Scientist: The binder, an antibody Fv, covers a patch of helices and loops on the FAD assembly factor SdhE from Alphaproteobacteria, where hydrophobic side chains lie among charged ones.

The target sequence is: MLNNLETRRKRLKFRAWRRGFREADLILGPFVDLHAQDFDAVQLDELEALLEFPDQDLYEWIVEKTVEPPEASGEILQQIRAFRDQVYMNLGEDHGG

The starting design is: VH: EVQLVQSGAEVKKPGSSVKVSCKASGGSLSDLIVNWVRQAPGQGLEWMGGILAIYGTANYAQKFQGRVTITADESTSTAYMELSSLRSEDTAVYFCARLDFSGGGITMIWGQGTMVTVSS VL: QSVLTQPPSASGTPGLRVTISCSGSSSISSSLPINWYQHLPGTAPKLLIHSNNKRASGVPDRFSGSKSGTSASLAISGLQSEDEADYYCAAYLILQLRSVFGGGTKLTVL

Co-folded model of the target and the binder:
């Protein structure tokens, strides 16, 4: 039987892989699988709120095509962007941001 | 714990095709990235292609584009790699592997390998 | 054009230390994690190091990894005859559904 935080982590893992937007799923899915197990309740709150935004908007914020609104800004989005850099070819040092 | 179990060794004639299966046991392929990698005798590990099982979309190494087809069947938790127009240089051990994120890093879980021998 | 480049061979003396290099091309991010595998022909590769420097479960302390920028190194101290194997650095380009392997280094223990 899973505890409350573990149940939230399982739901987040399921949702992050199944947004119906391949490029977003390939960043969010692995990110949640790698990191959500180490998130406390506050960090899980922030991640859950991010996953409620429309897929296209969230993806554009992750790849910094558009600027996120204040309610999406924060530590978790910044961590997702850092993970993006780990999975992209050659965007690191020359990235204008 | 997810294990990948591959189909058995095959001996093929030049010009034919081979289809290797890779079954996930103890889990599902639905949220997995599965790669196919081969090693010919005396050669290094060579990436052939990968698939995101939930979308069924695949990406192939340019060398194999047009000869390789990678698919996934979520209902049976099985991925497949089919290589056509076989030649002797396709003699190799073929591995499936899935990306794994559960151990705090980006790693792979490997199948046991399938020997494919192409000889006349 | 190789994304990850390794020397094709290396040798070491029993009981001493050997290092195997892996150089990333300018086409990859310096944030890209590097893994190391030990490979005996006919078997699945065995994970030694993930995340640049973290040992996989059950791997002896004498195996260590390091990374600076896009250059990575595997070190094997207390070298033993059973360490004779092929060693691969690897990385994963997740958006391309792709595994990248170095050319491999055949380690001989003399």

Colleague: All the structures and binding outcomes here are predicted, and none is measured. H: and L: mark the binder's heavy and light chains, each numbered sequentially, while unprefixed residues are the target's.

Scientist: We begin with L:I28P and L:L97V. L:Ile28 grazes Met89, and L:Leu97 packs against Leu26. Is this variant predicted to outperform the starting design?

Colleague: No, they perform alike, so we keep the original. The proline sits more firmly against Met89, while the valine leaves Leu26 and just brushes Arg22. Gains and losses may cancel.

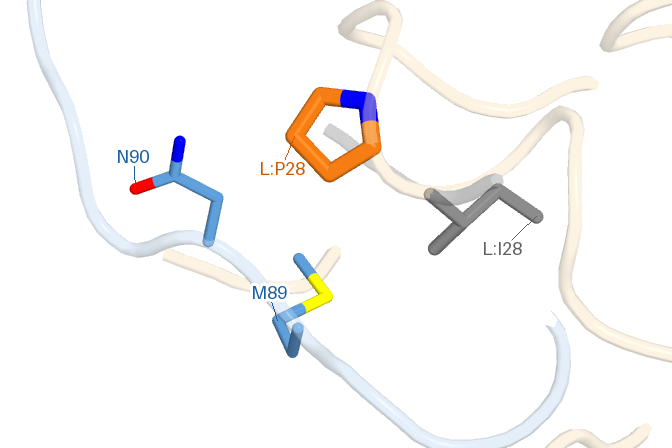
L:I28P near Met89 and Asn90, with the old side chain gray, the new one orange and target residues blue. The close-ups each come from a single predicted structure, whose polar contacts are dashed; the text counts only contacts that most of the models share.

Scientist: H:Ile54, in CDR-H2, rests on Trp17. Does H:I54L do anything to predicted binding?

Colleague: Not really, it's neutral and isn't kept. The leucine lies against Arg18 instead, perhaps trading one comparable contact for another.

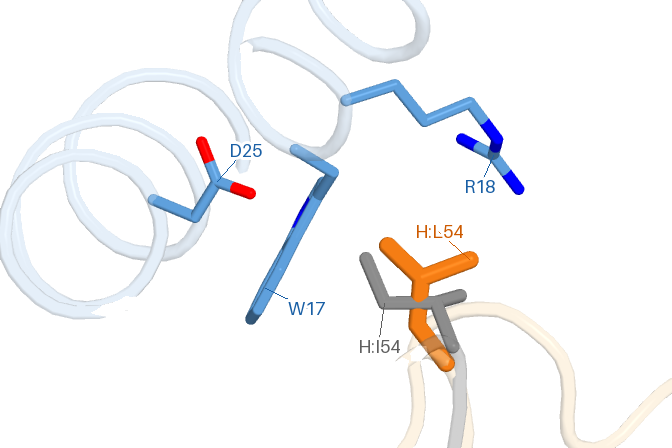
H:I54L with Trp17, Arg18 and Asp25.

Scientist: H:Phe101, in CDR-H3, contacts Trp17, Pro30, Asp33 and Leu34. Is the H:F101G version expected to be a better binder?

Colleague: No, a far poorer one, with no reliable docked arrangement. Glycine has no side chain, so it probably leaves that largely hydrophobic surface uncovered and may loosen the loop.

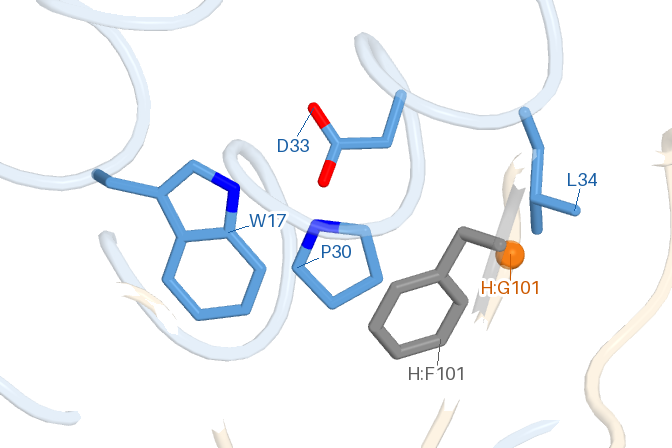
H:F101G laid onto the earlier design's pose, with Trp17, Pro30, Asp33 and Leu34.

Scientist: Back to L:Leu97, which lies on Leu26. If we swap in L:L97K, does the modelled binder hold on any differently?

Colleague: Yes, it loses hold badly, and its placement becomes uncertain. Valine was tolerated, so the likely trouble is putting a positive charge beside hydrophobic Leu26 and positive Arg22.

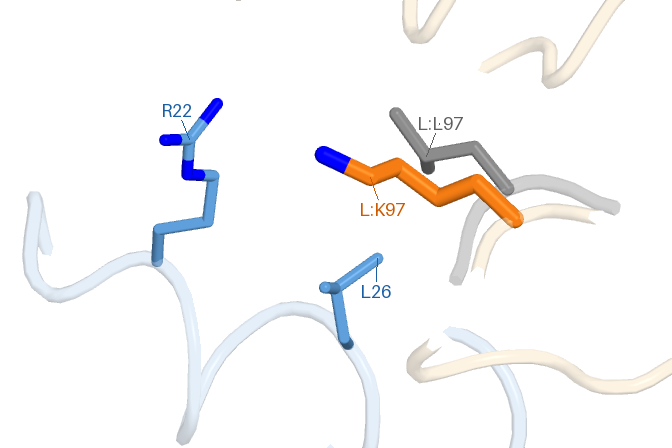
L:L97K with Arg22 and Leu26.

Scientist: Next come L:S26T and L:S30N in CDR-L1, where neither serine touches the target consistently. Are they likely to harm predicted binding?

Colleague: No, likely neutral, so the starting design stays. The threonine skims Asn90 and the asparagine finds no stable partner, which suggests both sit at the margin.

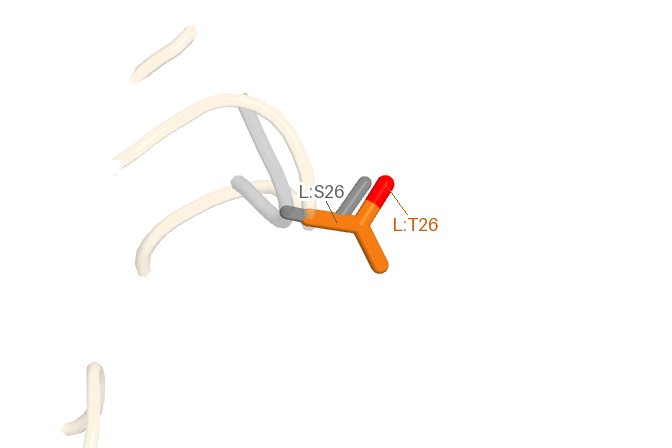
L:S26T, with no target residue close enough to draw.

Scientist: H:Leu29 has no lasting target contact, while L:Leu95, in CDR-L3, meets Leu26, Ile27 and Tyr88. What's the predicted outcome of H:L29V with L:L95P?

Colleague: An improvement, making this the best design so far. The valine stays off the target, and the proline nestles against Val87 and Tyr88. H:Tyr55 gains a hydrogen bond to the Arg22 backbone, while H:Ser30 loses one to Arg18. Proline may steady the loop, but neither substitution can take the credit alone.

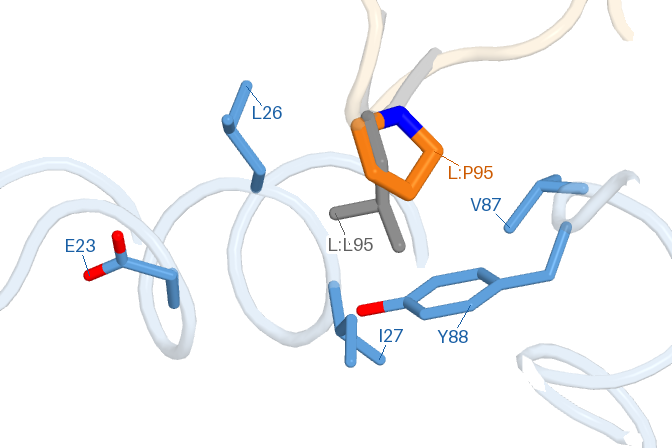
L:L95P with Glu23, Leu26, Ile27, Val87 and Tyr88.

Scientist: On that design, take H:G104L and L:L32Y. H:Gly104 brushes Leu34, and L:Leu32 lightly touches Asp85 and Gln86. Does this variant outperform it in the prediction?

Colleague: No, it underperforms by a wide margin. The leucine still only brushes Leu34. The tyrosine spreads from Gln86 to Met89 and hydrogen-bonds to the Met89 backbone, but L:Ser31 loses Asp85 and L:Leu93 loses Met89. The ring may displace its neighbours, or CDR-H3 may need its glycine.

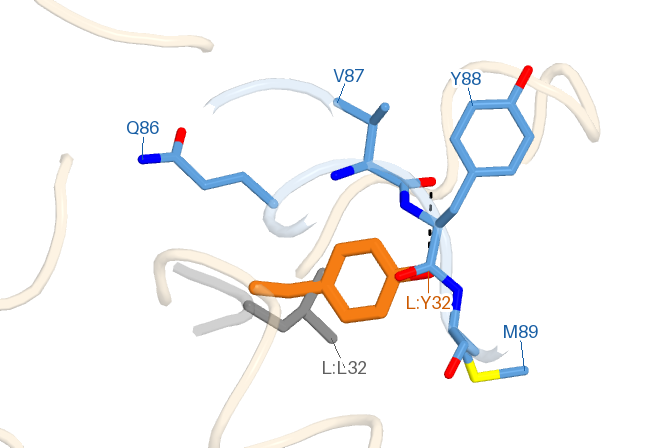
L:L32Y with Gln86, Val87, Tyr88 and Met89.

Scientist: H:Gly105 grazes Leu34, and L:Leu93 packs against Met89. Do H:G105Y and L:L93A do anything to predicted binding?

Colleague: Yes, they strengthen it, and both are carried forward. The tyrosine only grazes Leu34, and the alanine keeps Met89. H:Ile106 settles onto Leu34 and L:Val100 onto Met89, while L:Pro95 leaves Tyr88. The benefit may come through those neighbours, though which substitution drives it is unclear.

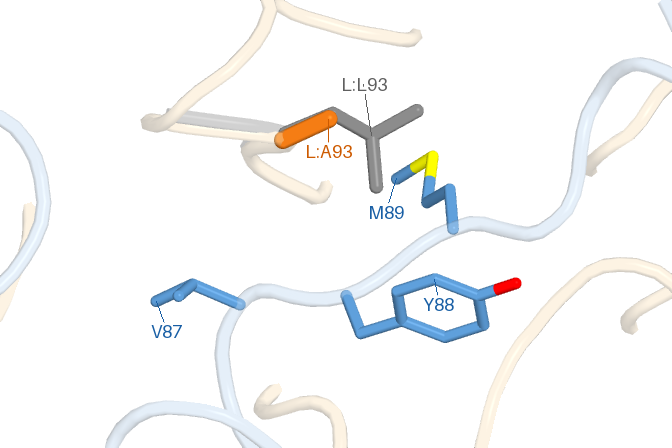
L:L93A with Val87, Tyr88 and Met89.

Scientist: L:Pro33 leans on Gln86. Is the L:P33N version expected to bind better than the best design so far?

Colleague: No, they're on par, so proline stays. Asparagine hardly reaches Gln86, suggesting that this contact contributes little.

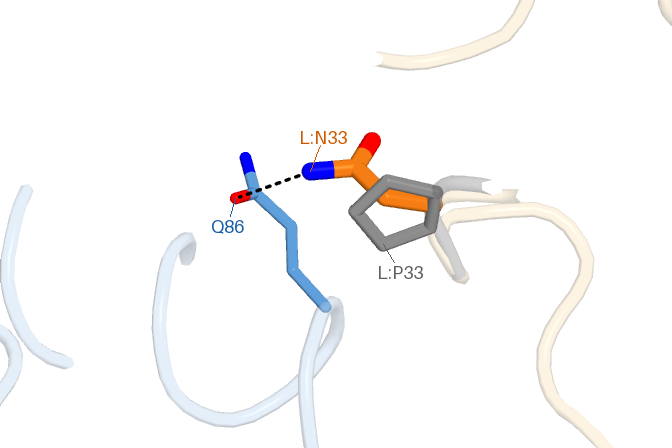
L:P33N with Gln86.

Scientist: L:Ser29 has light contact with Asp85 and Tyr88, and L:Tyr92 with Val87 and Met89. With L:S29T and L:Y92H swapped in, does the modelled hold change?

Colleague: Yes, it weakens. The threonine has no consistent contact, and the histidine retains only a faint one with Val87. L:Val100 leaves Met89 as L:Gln96 moves onto it. The loops may be shifting, but these small changes don't clearly explain the loss.

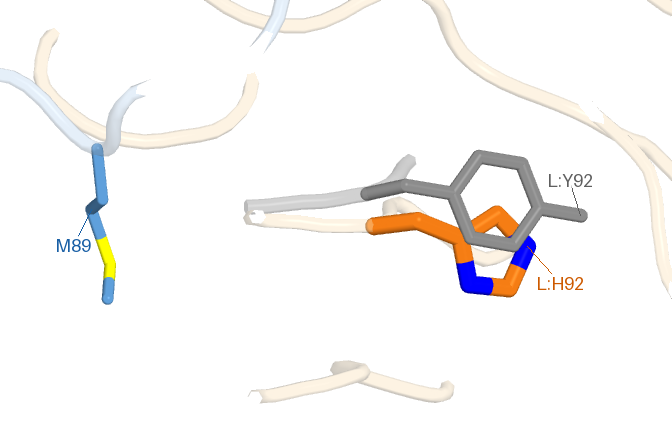
L:Y92H with Met89.

Scientist: Now H:F101Y and L:I94L. H:Phe101 covers Trp17, Pro30, Asp33 and Leu34, while L:Ile94 sits on Pro30 and Val87. Is this step likely to harm predicted binding?

Colleague: Yes, severely. The tyrosine hydrogen-bonds to Asp33 but loses Trp17, and H:Ile106 slips off Leu34. The leucine adds Leu26 and a backbone hydrogen bond with Val87. The new bonds may not repay the disturbed hydrophobic fit, though either substitution could be responsible.

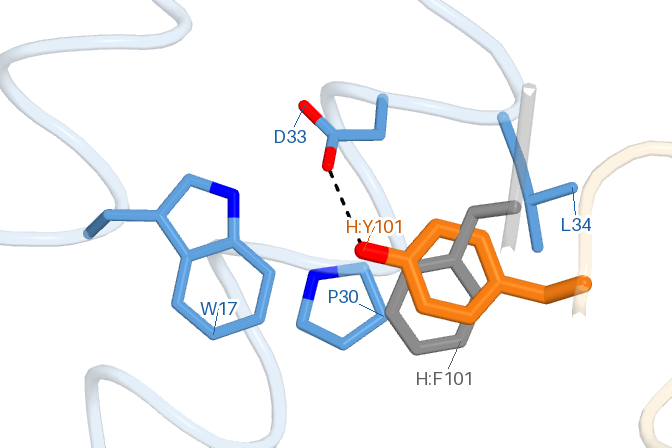
H:F101Y with Trp17, Pro30, Asp33 and Leu34.

Scientist: H:Thr57 now lies against Arg22. What's the predicted outcome of H:T57V?

Colleague: No meaningful shift, so threonine stays. Valine has nearly the same shape and also lies against Arg22, so the hydroxyl seems dispensable.

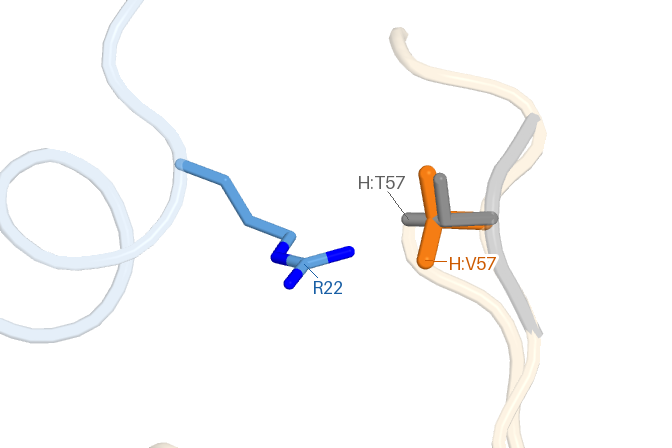
H:T57V with Arg22.

Scientist: H:Ser30 just reaches Arg18, and L:Leu97 rests on Leu26. Is a variant with H:S30P and L:L97T predicted to outperform the best design so far?

Colleague: No, they perform alike, and neither substitution is kept. The proline makes no regular contact, and H:Thr57 loses Arg22, but the new threonine maintains the Leu26 contact. A smaller, uncharged side chain apparently suffices there.

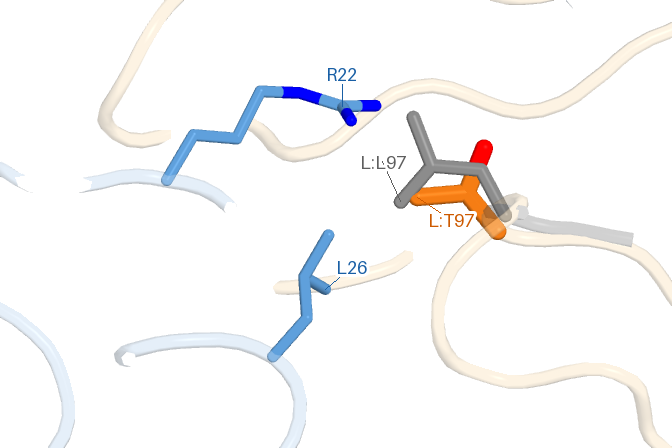
L:L97T with Arg22 and Leu26.

Scientist: L:Pro33 contacts Gln86, and L:Pro95 contacts Val87. Do L:P33G and L:P95D do anything to predicted binding?

Colleague: Yes, they weaken it drastically, leaving no trustworthy model of the complex. Since L:Pro33 could be replaced earlier, I suspect the aspartate's charge in a hydrophobic spot, but losing both prolines could also slacken the loops.

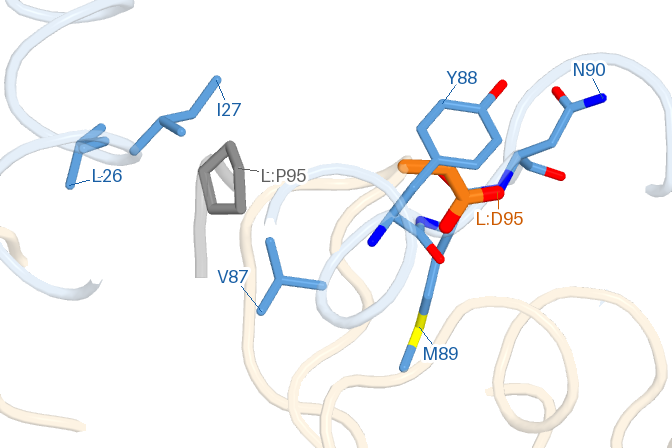
L:P95D laid onto the earlier design's pose, with Leu26, Ile27 and Val87 through Asn90.

Scientist: H:Val29 has no stable target contact, and L:Ala93 touches Met89. Is the version with H:V29I and L:A93L expected to be a better binder?

Colleague: No, they're on par, so nothing changes. The isoleucine stays off the target and the leucine meets Met89. H:Asp31 gains a salt bridge with Arg18, while L:Val100 loses Met89. Restoring leucine costs nothing evident here, which cautions against crediting alanine for the earlier gain.

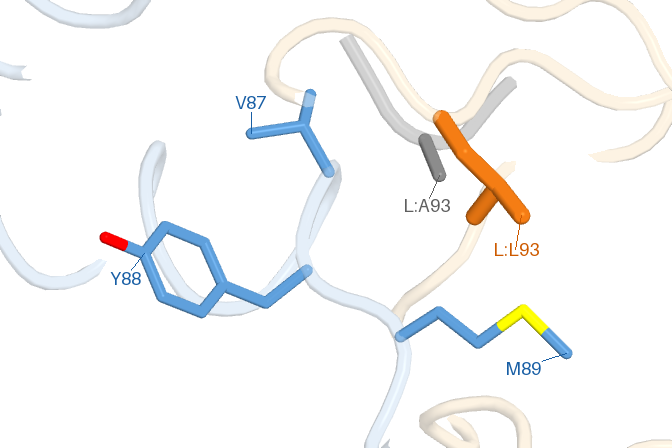
L:A93L with Val87, Tyr88 and Met89.

Scientist: L:Ile94 packs against Pro30 and Val87, and L:Val100 against Met89. If we swap in L:I94F and L:V100I, is the predicted hold any different?

Colleague: Yes, it's much weaker. Both keep their partners, and the phenylalanine even reaches Phe83, so the contacts don't explain it. Both variants replacing L:Ile94 fare very poorly, hinting that its shape matters, but each carries a second substitution.

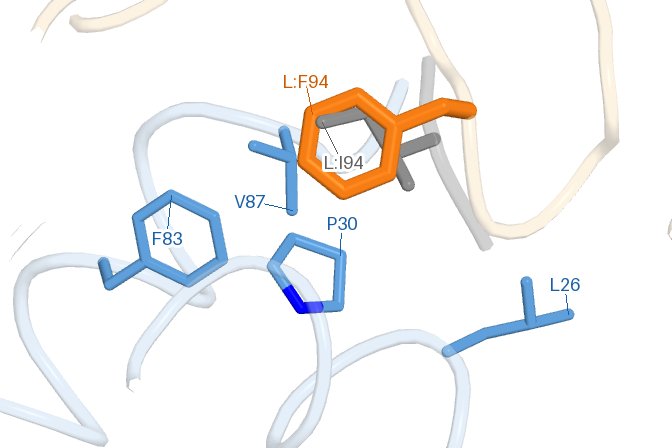
L:I94F with Leu26, Pro30, Phe83 and Val87.

Scientist: H:Gly104 only skims Leu34. Is H:G104D likely to harm predicted binding?

Colleague: Yes, likely harmful. Aspartate also just skims Leu34, and H:Tyr55 loses its hydrogen bond to the Phe21 backbone, although L:Ser27 gains one to that of Asn90. The variant with leucine here also suffered, so the loop may need glycine's small size or backbone freedom.

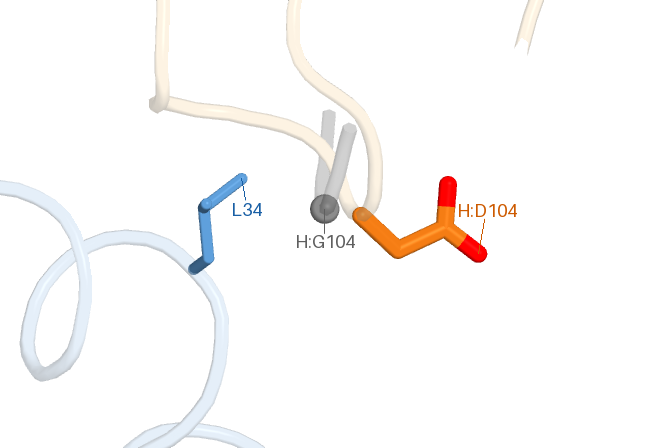
H:G104D with Leu34.

Scientist: In the best design so far, L:Leu32 lies against Met89. What's the predicted outcome of L:L32V?

Colleague: An improvement, and we keep it. Valine packs against Gln86 instead, and L:Ser27 gains a hydrogen bond to the Asn90 backbone. A compact side chain may let CDR-L1 seat better, which would fit the poor result of the tyrosine variant.

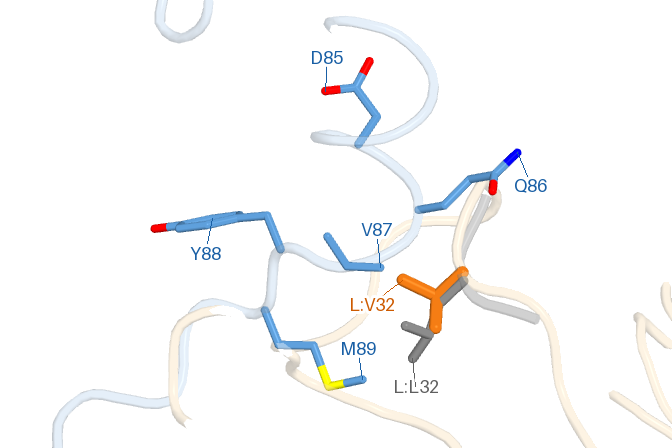
L:L32V with Asp85, Gln86, Val87, Tyr88 and Met89.

Scientist: Which design comes out best overall?

Colleague: That one, carrying H:L29V, H:G105Y, L:L32V, L:L93A and L:L95P. It is predicted to bind far better than the starting design, with a confidently modelled interface.

Its sequence is: VH: EVQLVQSGAEVKKPGSSVKVSCKASGGSVSDLIVNWVRQAPGQGLEWMGGILAIYGTANYAQKFQGRVTITADESTSTAYMELSSLRSEDTAVYFCARLDFSGGYITMIWGQGTMVTVSS VL: QSVLTQPPSASGTPGLRVTISCSGSSSISSSVPINWYQHLPGTAPKLLIHSNNKRASGVPDRFSGSKSGTSASLAISGLQSEDEADYYCAAYAIPQLRSVFGGGTKLTVL

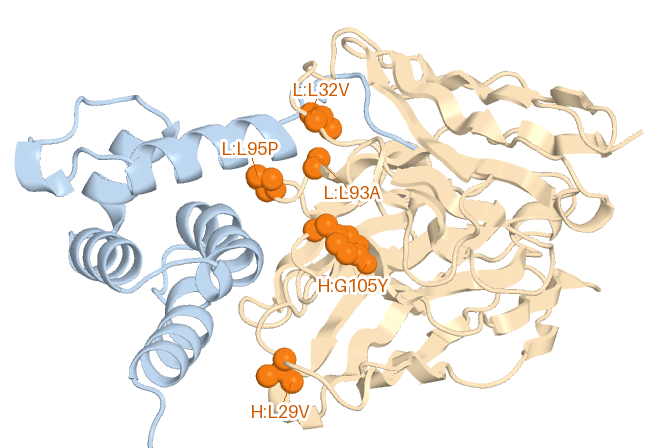
The final complex, with the target pale blue, the binder pale orange and side chains that differ from the start as orange spheres.

Scientist: So what does this target want from a binder?

Colleague: The predictions favor a well-fitted hydrophobic centre. H:Phe101 supplies a ring across Trp17, Pro30 and Leu34, L:Ile94 and L:Pro95 cover Val87, and L:97 needs an uncharged side chain beside Leu26. Around these, they favor compact valine at L:32, glycine at H:104, and nonpolar contacts with Met89. H:Tyr55 hydrogen-bonds to Asp25 and the Gly20 and Phe21 backbone, though no step tests its importance. H:54, H:57 and L:33 tolerate some change.

They argue against removing the H:Phe101 ring, placing lysine at L:97 or adding a side chain at H:104. Less certainly, since these come in pairs, they disfavor aspartate at L:95, tyrosine at L:32 or H:101, and replacing L:Ile94. Extra contacts or hydrogen bonds alone don't ensure better predicted binding.